# A minibinder against a Sphingomonas response regulator

Target, a response regulator from Sphingomonas: MATAKLLIVDDNAIVRQMIACLARELGMSVIEAASVDAARAWLAGGDVDVLLCDDDLGAGLSGVEFIVSDTMQMPATIVLMSGNPKPNGLQEGIRYLCKPFTIRQLEIELLPYPSRSDSAPGIPKSVMI

Starting binder: SLLEELYEKLKEELGEKDLGPVNQVLFYFYAYYKDGSLIFGGKEYETKEDLINAIEEELKELFPEIDEPIFEKIFKIIKEIVLSN

Predicted complex (target, then binder):
Amino acid sequence: MATAKLLIVDDNAIVRQMIACLARELGMSVIEAASVDAARAWLAGGDVDVLLCDDDLGAGLSGVEFIVSDTMQMPATIVLMSGNPKPNGLQEGIRYLCKPFTIRQLEIELLPYPSRSDSAPGIPKSVMI
Amino acid sequence: SLLEELYEKLKEELGEKDLGPVNQVLFYFYAYYKDGSLIFGGKEYETKEDLINAIEEELKELFPEIDEPIFEKIFKIIKEIVLSN
Repeated sequence: MATAKLLIVDDNAIVRQMIACLARELGMSVIEAASVDAARAWLAGGDVDVLLCDDDLGAGLSGVEFIVSDTMQMPATIVLMSGNPKPNGLQEGIRYLCKPFTIRQLEIELLPYPSRSDSAPGIPKSVMI
Repeated sequence: SLLEELYEKLKEELGEKDLGPVNQVLFYFYAYYKDGSLIFGGKEYETKEDLINAIEEELKELFPEIDEPIFEKIFKIIKEIVLSN
């Protein structure tokens, strides 16, 4: 089973590095992008399992604007992060992390999609019957 | 930046075995410490050292699993870099 691949998008290199280290301790393969353009290039390759995207990306699109503009390329697991409390009205299906966060809080929001086999979301057993 | 210096120095001095605690503490320290401010947790401190000591005490409560000698090593280096500017 290939290691789950996380794309971290944050224009703050220090914060991005710290989060990448936490994610690697969780057993993930981590790709780092400092901009929307770099993130789009990685997503076009289709090999990203989880997106973790900062909402504050400096000039240009916010993280939430980026996510909604490129919905066809997005992985199934999308986590928006910010130094602010979770905003009201965040679109369904987008998970949220308020910085700073612990490795356990990160793990909860990134799994089960990066996990190898029995943690992946599947068809609920009640639906299958 | 000073925080990049902190990360690299701590990584060098503590080794790969201790990177988990280092990353967690620095992530929180970076969020709590505002250069040019003596305010933390709604209180104003008299010196940068007093502010950093207060942040250390808060982080010891948040991460009780991190051994106190490890905290002491981390915050010794934080003070060396931040206070000497």

All structures and outcomes here were predicted by a structural model and remain plausible but unverified.

## Helix 1 and the target's Ile14 and Gln17

The first design carried p.Tyr7Phe, removing the hydroxyl from a binder helix 1 residue that grazed target Gln17. The result was a large predicted loss. No reliable complex emerged, and so faint an original contact did not explain why.

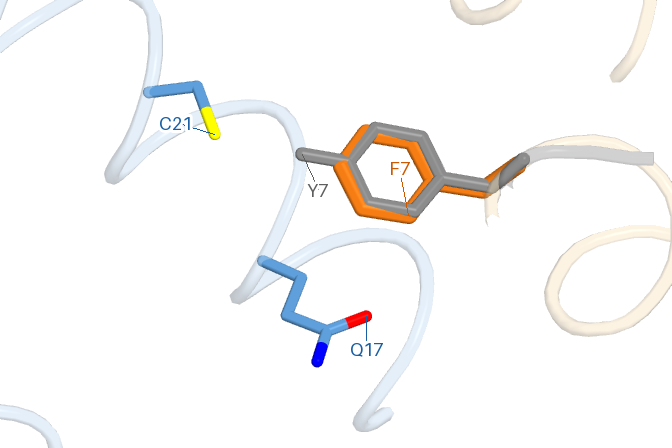
The swap p.Tyr7Phe overlaid on the earlier pose, with the old side chain gray, the new one orange and target Gln17 and Cys21 blue. Dashes in these pictures mark polar contacts in a single prediction; only those that persist from model to model count as bonds in the text.

The next design paired p.Ser1Gly, at the binder's free tip, with p.Glu4Phe, where glutamate had rested against target Ile14. Together they brought a large predicted loss. The binder could not be placed with confidence, and neither swap could be blamed alone.

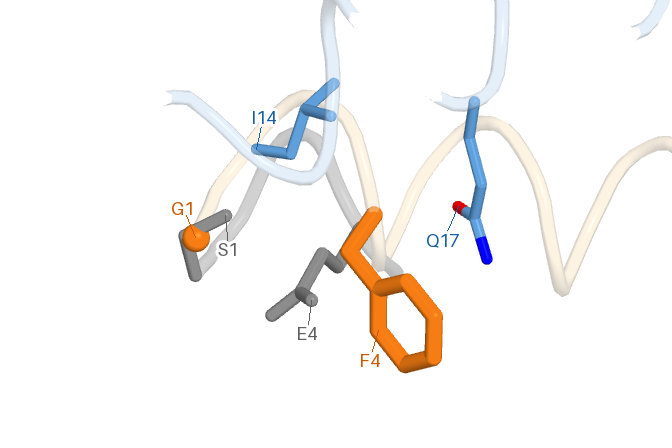
The swaps p.Ser1Gly and p.Glu4Phe overlaid on the earlier pose, near target Ile14 and Gln17.

## Around the target's Met18

In binder helix 2, p.Leu26Ile reshaped a side chain lying against target Met18. A large predicted loss followed, with no dependable binding geometry. Isoleucine branches next to the backbone, which may have suited this helical site poorly.

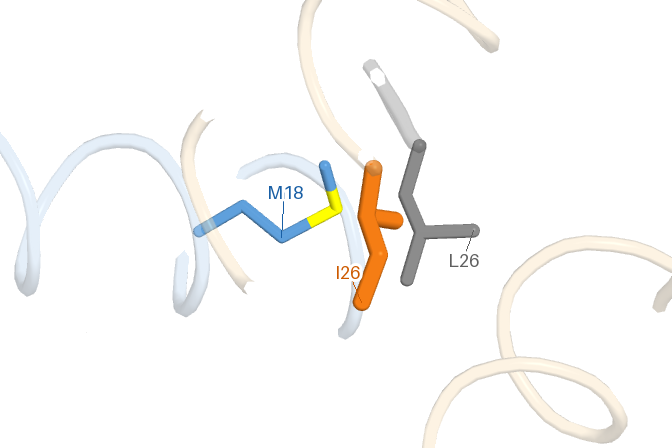
The swap p.Leu26Ile beside target Met18.

One turn earlier, p.Asn23Ala shortened a residue touching target Cys21. This gave a predicted gain and became the working design. Alanine met both Met18 and Cys21 of the target, while binder Tyr7 gained contact with target Ile14. A small, nonpolar, helix-favoring residue probably let the surfaces settle closer.

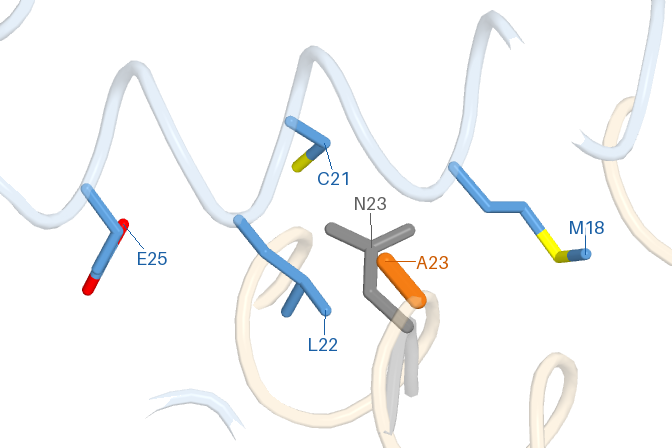
The swap p.Asn23Ala among target Met18, Cys21, Leu22 and Glu25.

## The target loop at Pro100

Binder Tyr28 lay across target Pro100, Phe101 and Thr102 and hydrogen-bonded to the Thr102 backbone. Replacing it through p.Tyr28Leu caused a large predicted loss, leaving the complex uncertain. Leucine offers neither a flat ring nor a polar group, and both may have mattered against this loop.

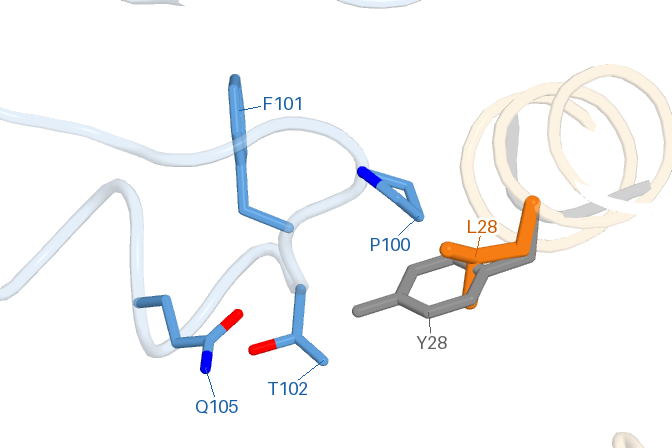
The swap p.Tyr28Leu overlaid on the earlier pose, by target Pro100, Phe101 and Thr102.

## The target helix from Ile14 to Cys21

With p.Tyr7Glu, an acid replaced the binder ring that now covered target Ile14 and Met18. The predicted loss was large, and no convincing complex formed. A charge was probably a poor partner for these nonpolar side chains.

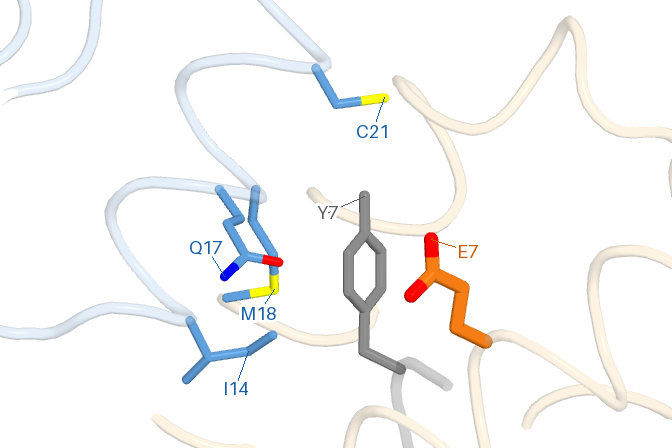
The swap p.Tyr7Glu overlaid on the earlier pose, near target Ile14, Gln17 and Met18.

The swap p.Leu26Met put an unbranched chain where leucine had leaned on target Met18. It produced a predicted gain and joined Ala23 in the working design. Methionine only brushed Met18, but binder Tyr30 now reached that residue. Binder Lys11 also hydrogen-bonded to target Gln17, while binder Leu3 left target Ile14. The flexible chain may have allowed a seating that leucine and isoleucine hindered.

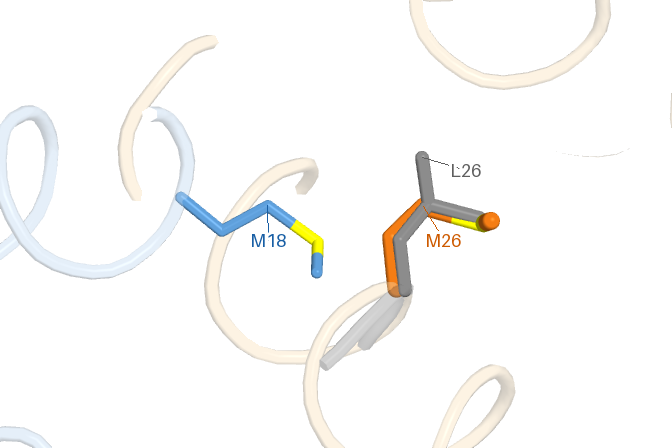
The swap p.Leu26Met beside target Met18, with the old binder overlaid on the new pose.

Binder Glu8 only skimmed target Gln17, and p.Glu8Asn removed its charge. The prediction was essentially unchanged, so Glu8 stayed. Asparagine was equally peripheral. The bond from binder Lys11 to Gln17 disappeared, suggesting that it contributed little.

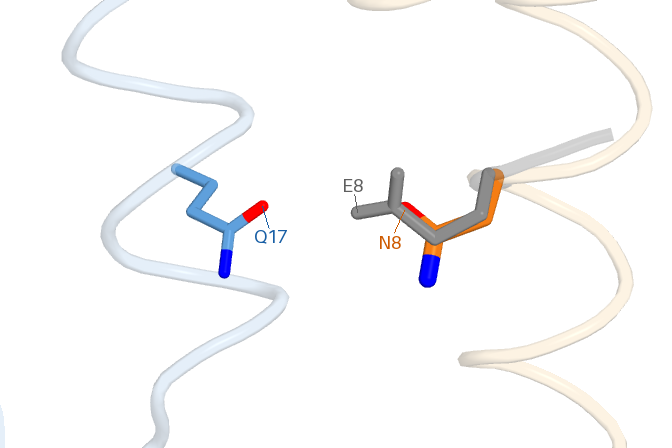
The swap p.Glu8Asn near target Gln17.

Next, p.Ala23Met enlarged the binder residue nestled against target Met18 and Cys21. The outcome was a predicted loss. Methionine kept both partners, binder Tyr7 replaced Lys11 in bonding to target Gln17, and binder Leu19 met target Cys21. Since alanine outperformed both asparagine and methionine, space here was probably limited.

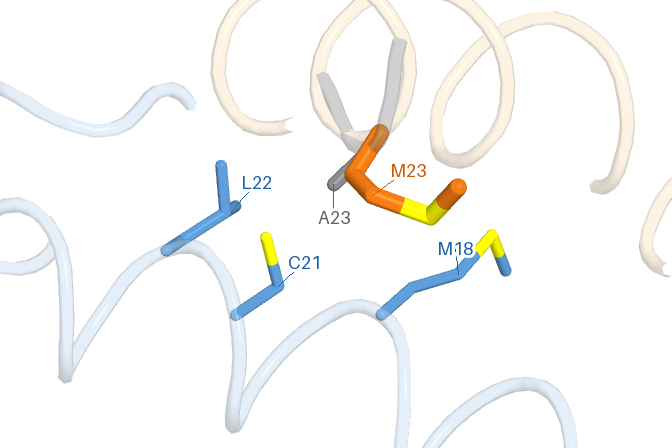
The swap p.Ala23Met among target Met18, Cys21 and Leu22.

## The periphery and the start of helix 2

In binder helix 3, p.Glu58Trp changed a residue with no lasting target contact. It led to a large predicted loss and an unresolved binding position. The contacts offered no explanation.

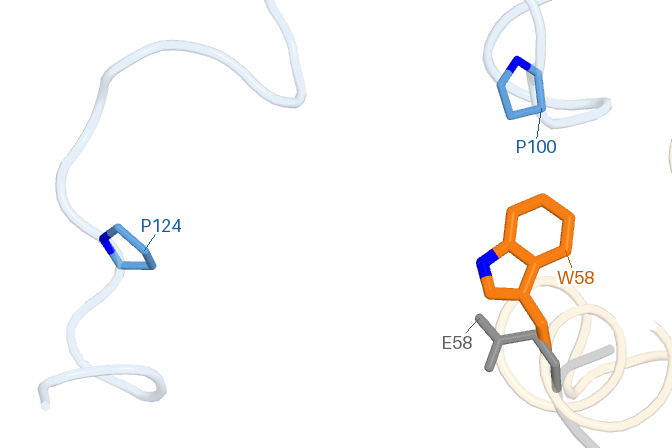
The swap p.Glu58Trp with target Pro100 and Pro124.

Binder Leu19 lightly touched target Cys21 before p.Leu19Tyr. This design suffered a large predicted loss, with no trustworthy placement on the target. The longer, rigid side chain may not have fitted at this edge.

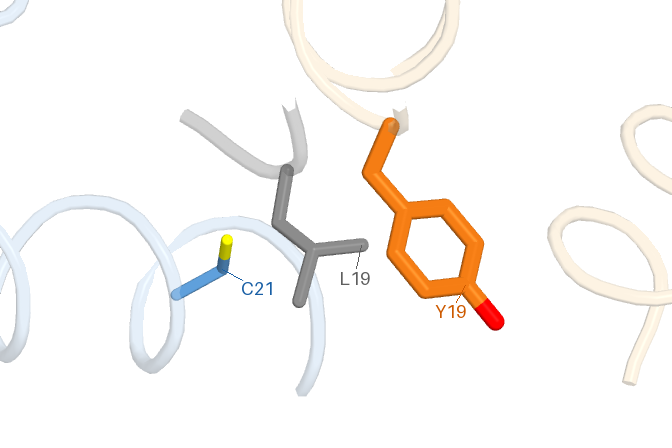
The swap p.Leu19Tyr beside target Cys21.

Another design combined p.Tyr7Phe, at the ring over target Ile14 and Met18, with p.Gly20Val, where glycine had scarcely reached target Cys21, Leu22 and Glu25. The pair yielded a predicted gain, and both entered the working design. Binder Phe7 kept the ring's partners, Val20 rested on target Glu25, and binder Leu19 settled against target Cys21. Valine plausibly filled a gap left by glycine, but it was never tested alone. Although p.Tyr7Phe had fared badly in the starting binder, positions 23 and 26 had since changed, so the credit could not be divided.

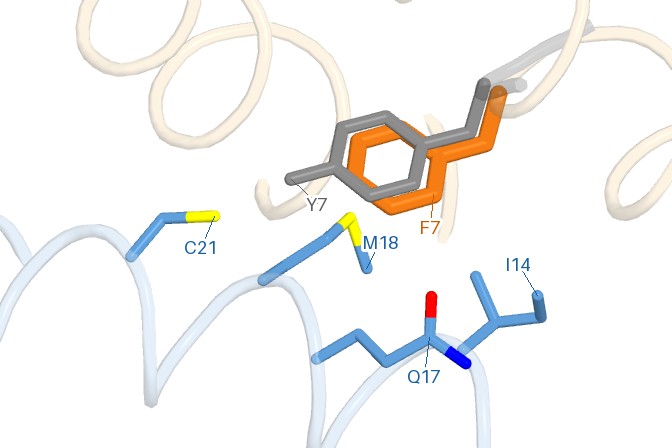
The swap p.Tyr7Phe among target Ile14, Gln17, Met18 and Cys21.

## From the target's Ile14 to its Lys99–Thr102 loop

The swap p.Glu4Leu made a binder neighbor of target Ile14 nonpolar. A predicted loss resulted. Leucine touched the same residue and added nothing new, so the contacts left the cause unclear. Glutamate may simply have suited a partly exposed site.

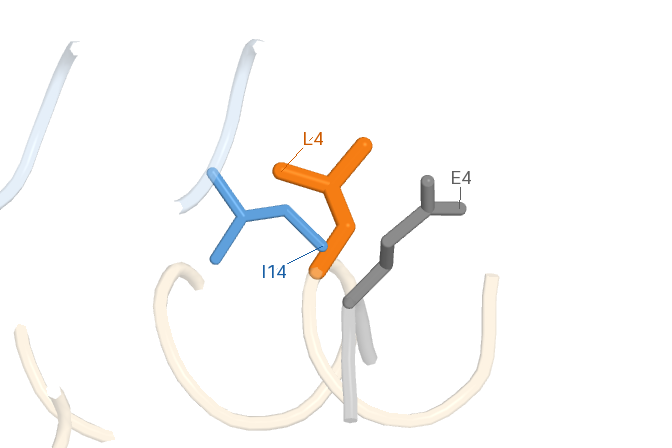
The swap p.Glu4Leu beside target Ile14.

With p.Tyr28Gln, an amide replaced the binder ring spanning target Pro100 to Thr102. This was a predicted loss. Glutamine still touched Pro100 and bonded to the target backbone at Phe101 instead of Thr102, while binder Leu62 met Thr102. As with leucine, a side chain without the ring probably covered too little of the loop.

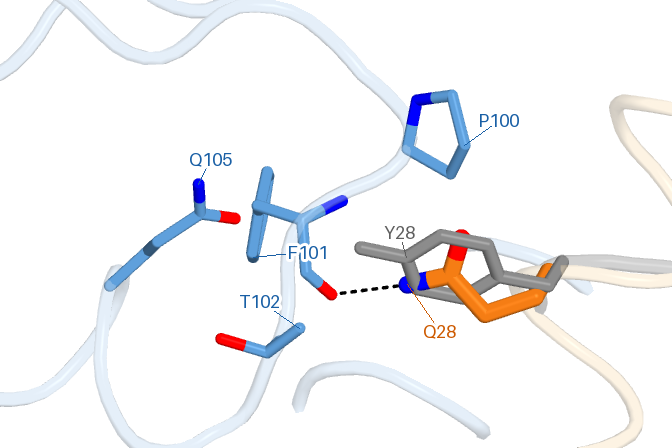
The swap p.Tyr28Gln by target Pro100, Phe101 and Thr102.

The next design joined p.Glu4Lys, beside target Ile14, to p.Phe27His, at a ring lodged among target Met18, Ile19, Lys99, Pro100 and Phe101. It registered a predicted loss. Binder Lys4 still touched Ile14. His27 bonded to the target's Phe101 backbone but lost Met18, which binder Met26 now contacted. Reduced nonpolar packing was a possible cause, though the swaps were not separated.

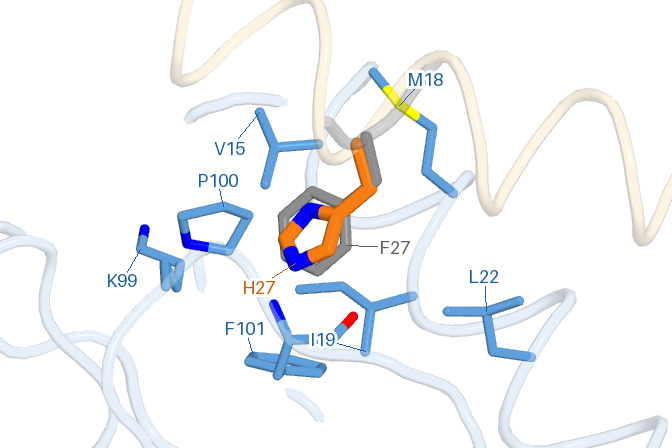
The swap p.Phe27His among target Met18, Ile19, Lys99, Pro100 and Phe101.

On its own, p.Phe27Trp enlarged the ring in that same pocket between the target's helix and loop. A large predicted loss ensued. Tryptophan kept the old partners and added target Val15 and a bond to the Phe101 backbone, but binder Tyr30 lost target Ile14. Its bulk may have disturbed the neighboring fit by more than the new contacts repaid.

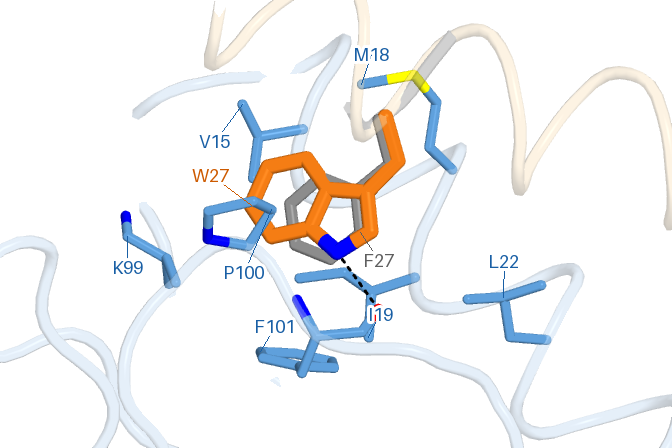
The swap p.Phe27Trp among target Val15, Met18, Ile19 and Phe101.

Binder Gln24 touched target Leu22 and Thr102 and hydrogen-bonded to the backbone of Phe101 and Ile103. The swap p.Gln24Met came with p.Thr47Ser, in a binder loop off the interface, and the pair gave a large predicted loss. Methionine lay against target Leu22, Thr102 and Ile103 without those bonds, while binder Ser47 stayed out of contact. Leaving backbone groups unpartnered was the likelier cause, although neither swap was isolated.

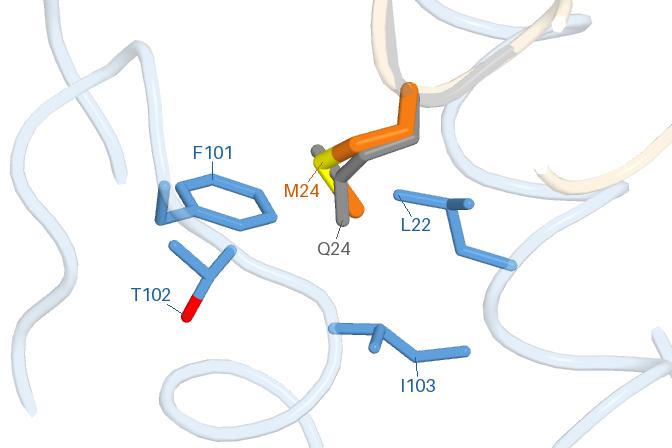
The swap p.Gln24Met by target Leu22, Phe101, Thr102 and Ile103.

## Helix 3 behind the interface

In binder helix 3, p.Leu59Phe enlarged a residue that made no persistent contact with the target. The prediction held about level, and Leu59 was retained. Phenylalanine also stayed clear of the target. Binder Tyr32 gained target Pro100 as binder Phe63 lost target Thr102, perhaps an even trade.

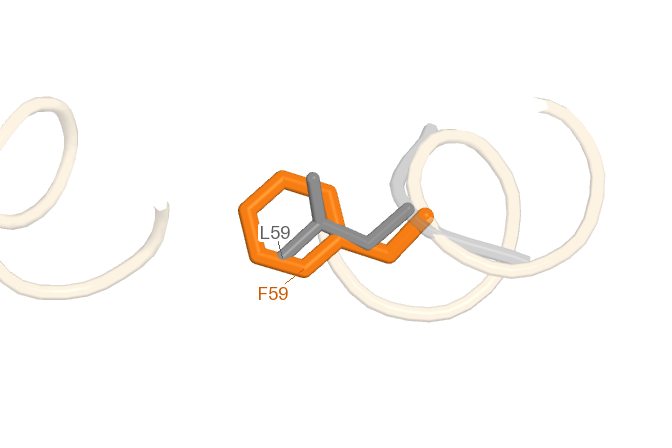
The swap p.Leu59Phe, with no target residue close enough to be drawn.

## The whole interface

The best design carried p.Tyr7Phe, p.Gly20Val, p.Asn23Ala and p.Leu26Met, which together made a large predicted gain over the start and a confidently modelled interface.

Its sequence: SLLEELFEKLKEELGEKDLVPVAQVMFYFYAYYKDGSLIFGGKEYETKEDLINAIEEELKELFPEIDEPIFEKIFKIIKEIVLSN

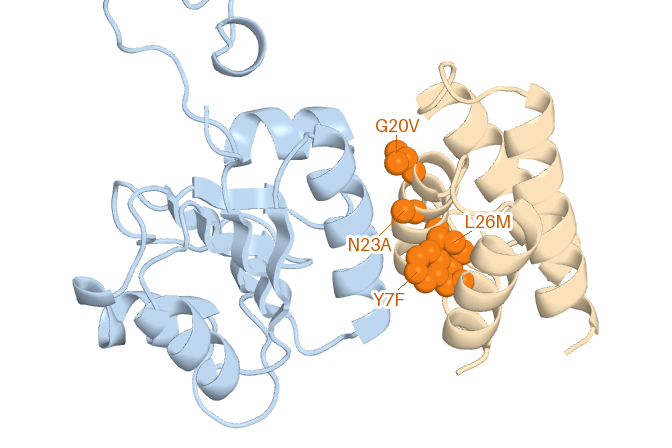
The final complex, with the target pale blue, the binder pale orange and side chains that differ from the start as orange spheres.

The predictions favored a binder whose helix 2 bridged the target's Met18 helix and Pro100 loop. On the binder, that meant phenylalanine at 27 to fill the pocket, tyrosine at 28 to cover the loop, and glutamine at 24 to pair with the target backbone. Binder Tyr30, bonded to target Asn12, also contributed contacts but was never varied.

Around this core, the predictions favored small alanine at 23, flexible methionine at 26, and phenylalanine at 7 together with valine at 20. They disfavored longer side chains at 23, isoleucine at 26, tryptophan at 27, removal of the ring at 28, an acid at 7 and tyrosine at 19. Hydrophobic replacements for binder Glu4 and Glu58 also fared poorly. Overall, a side chain's fit appeared to matter more to predicted binding than added contacts did.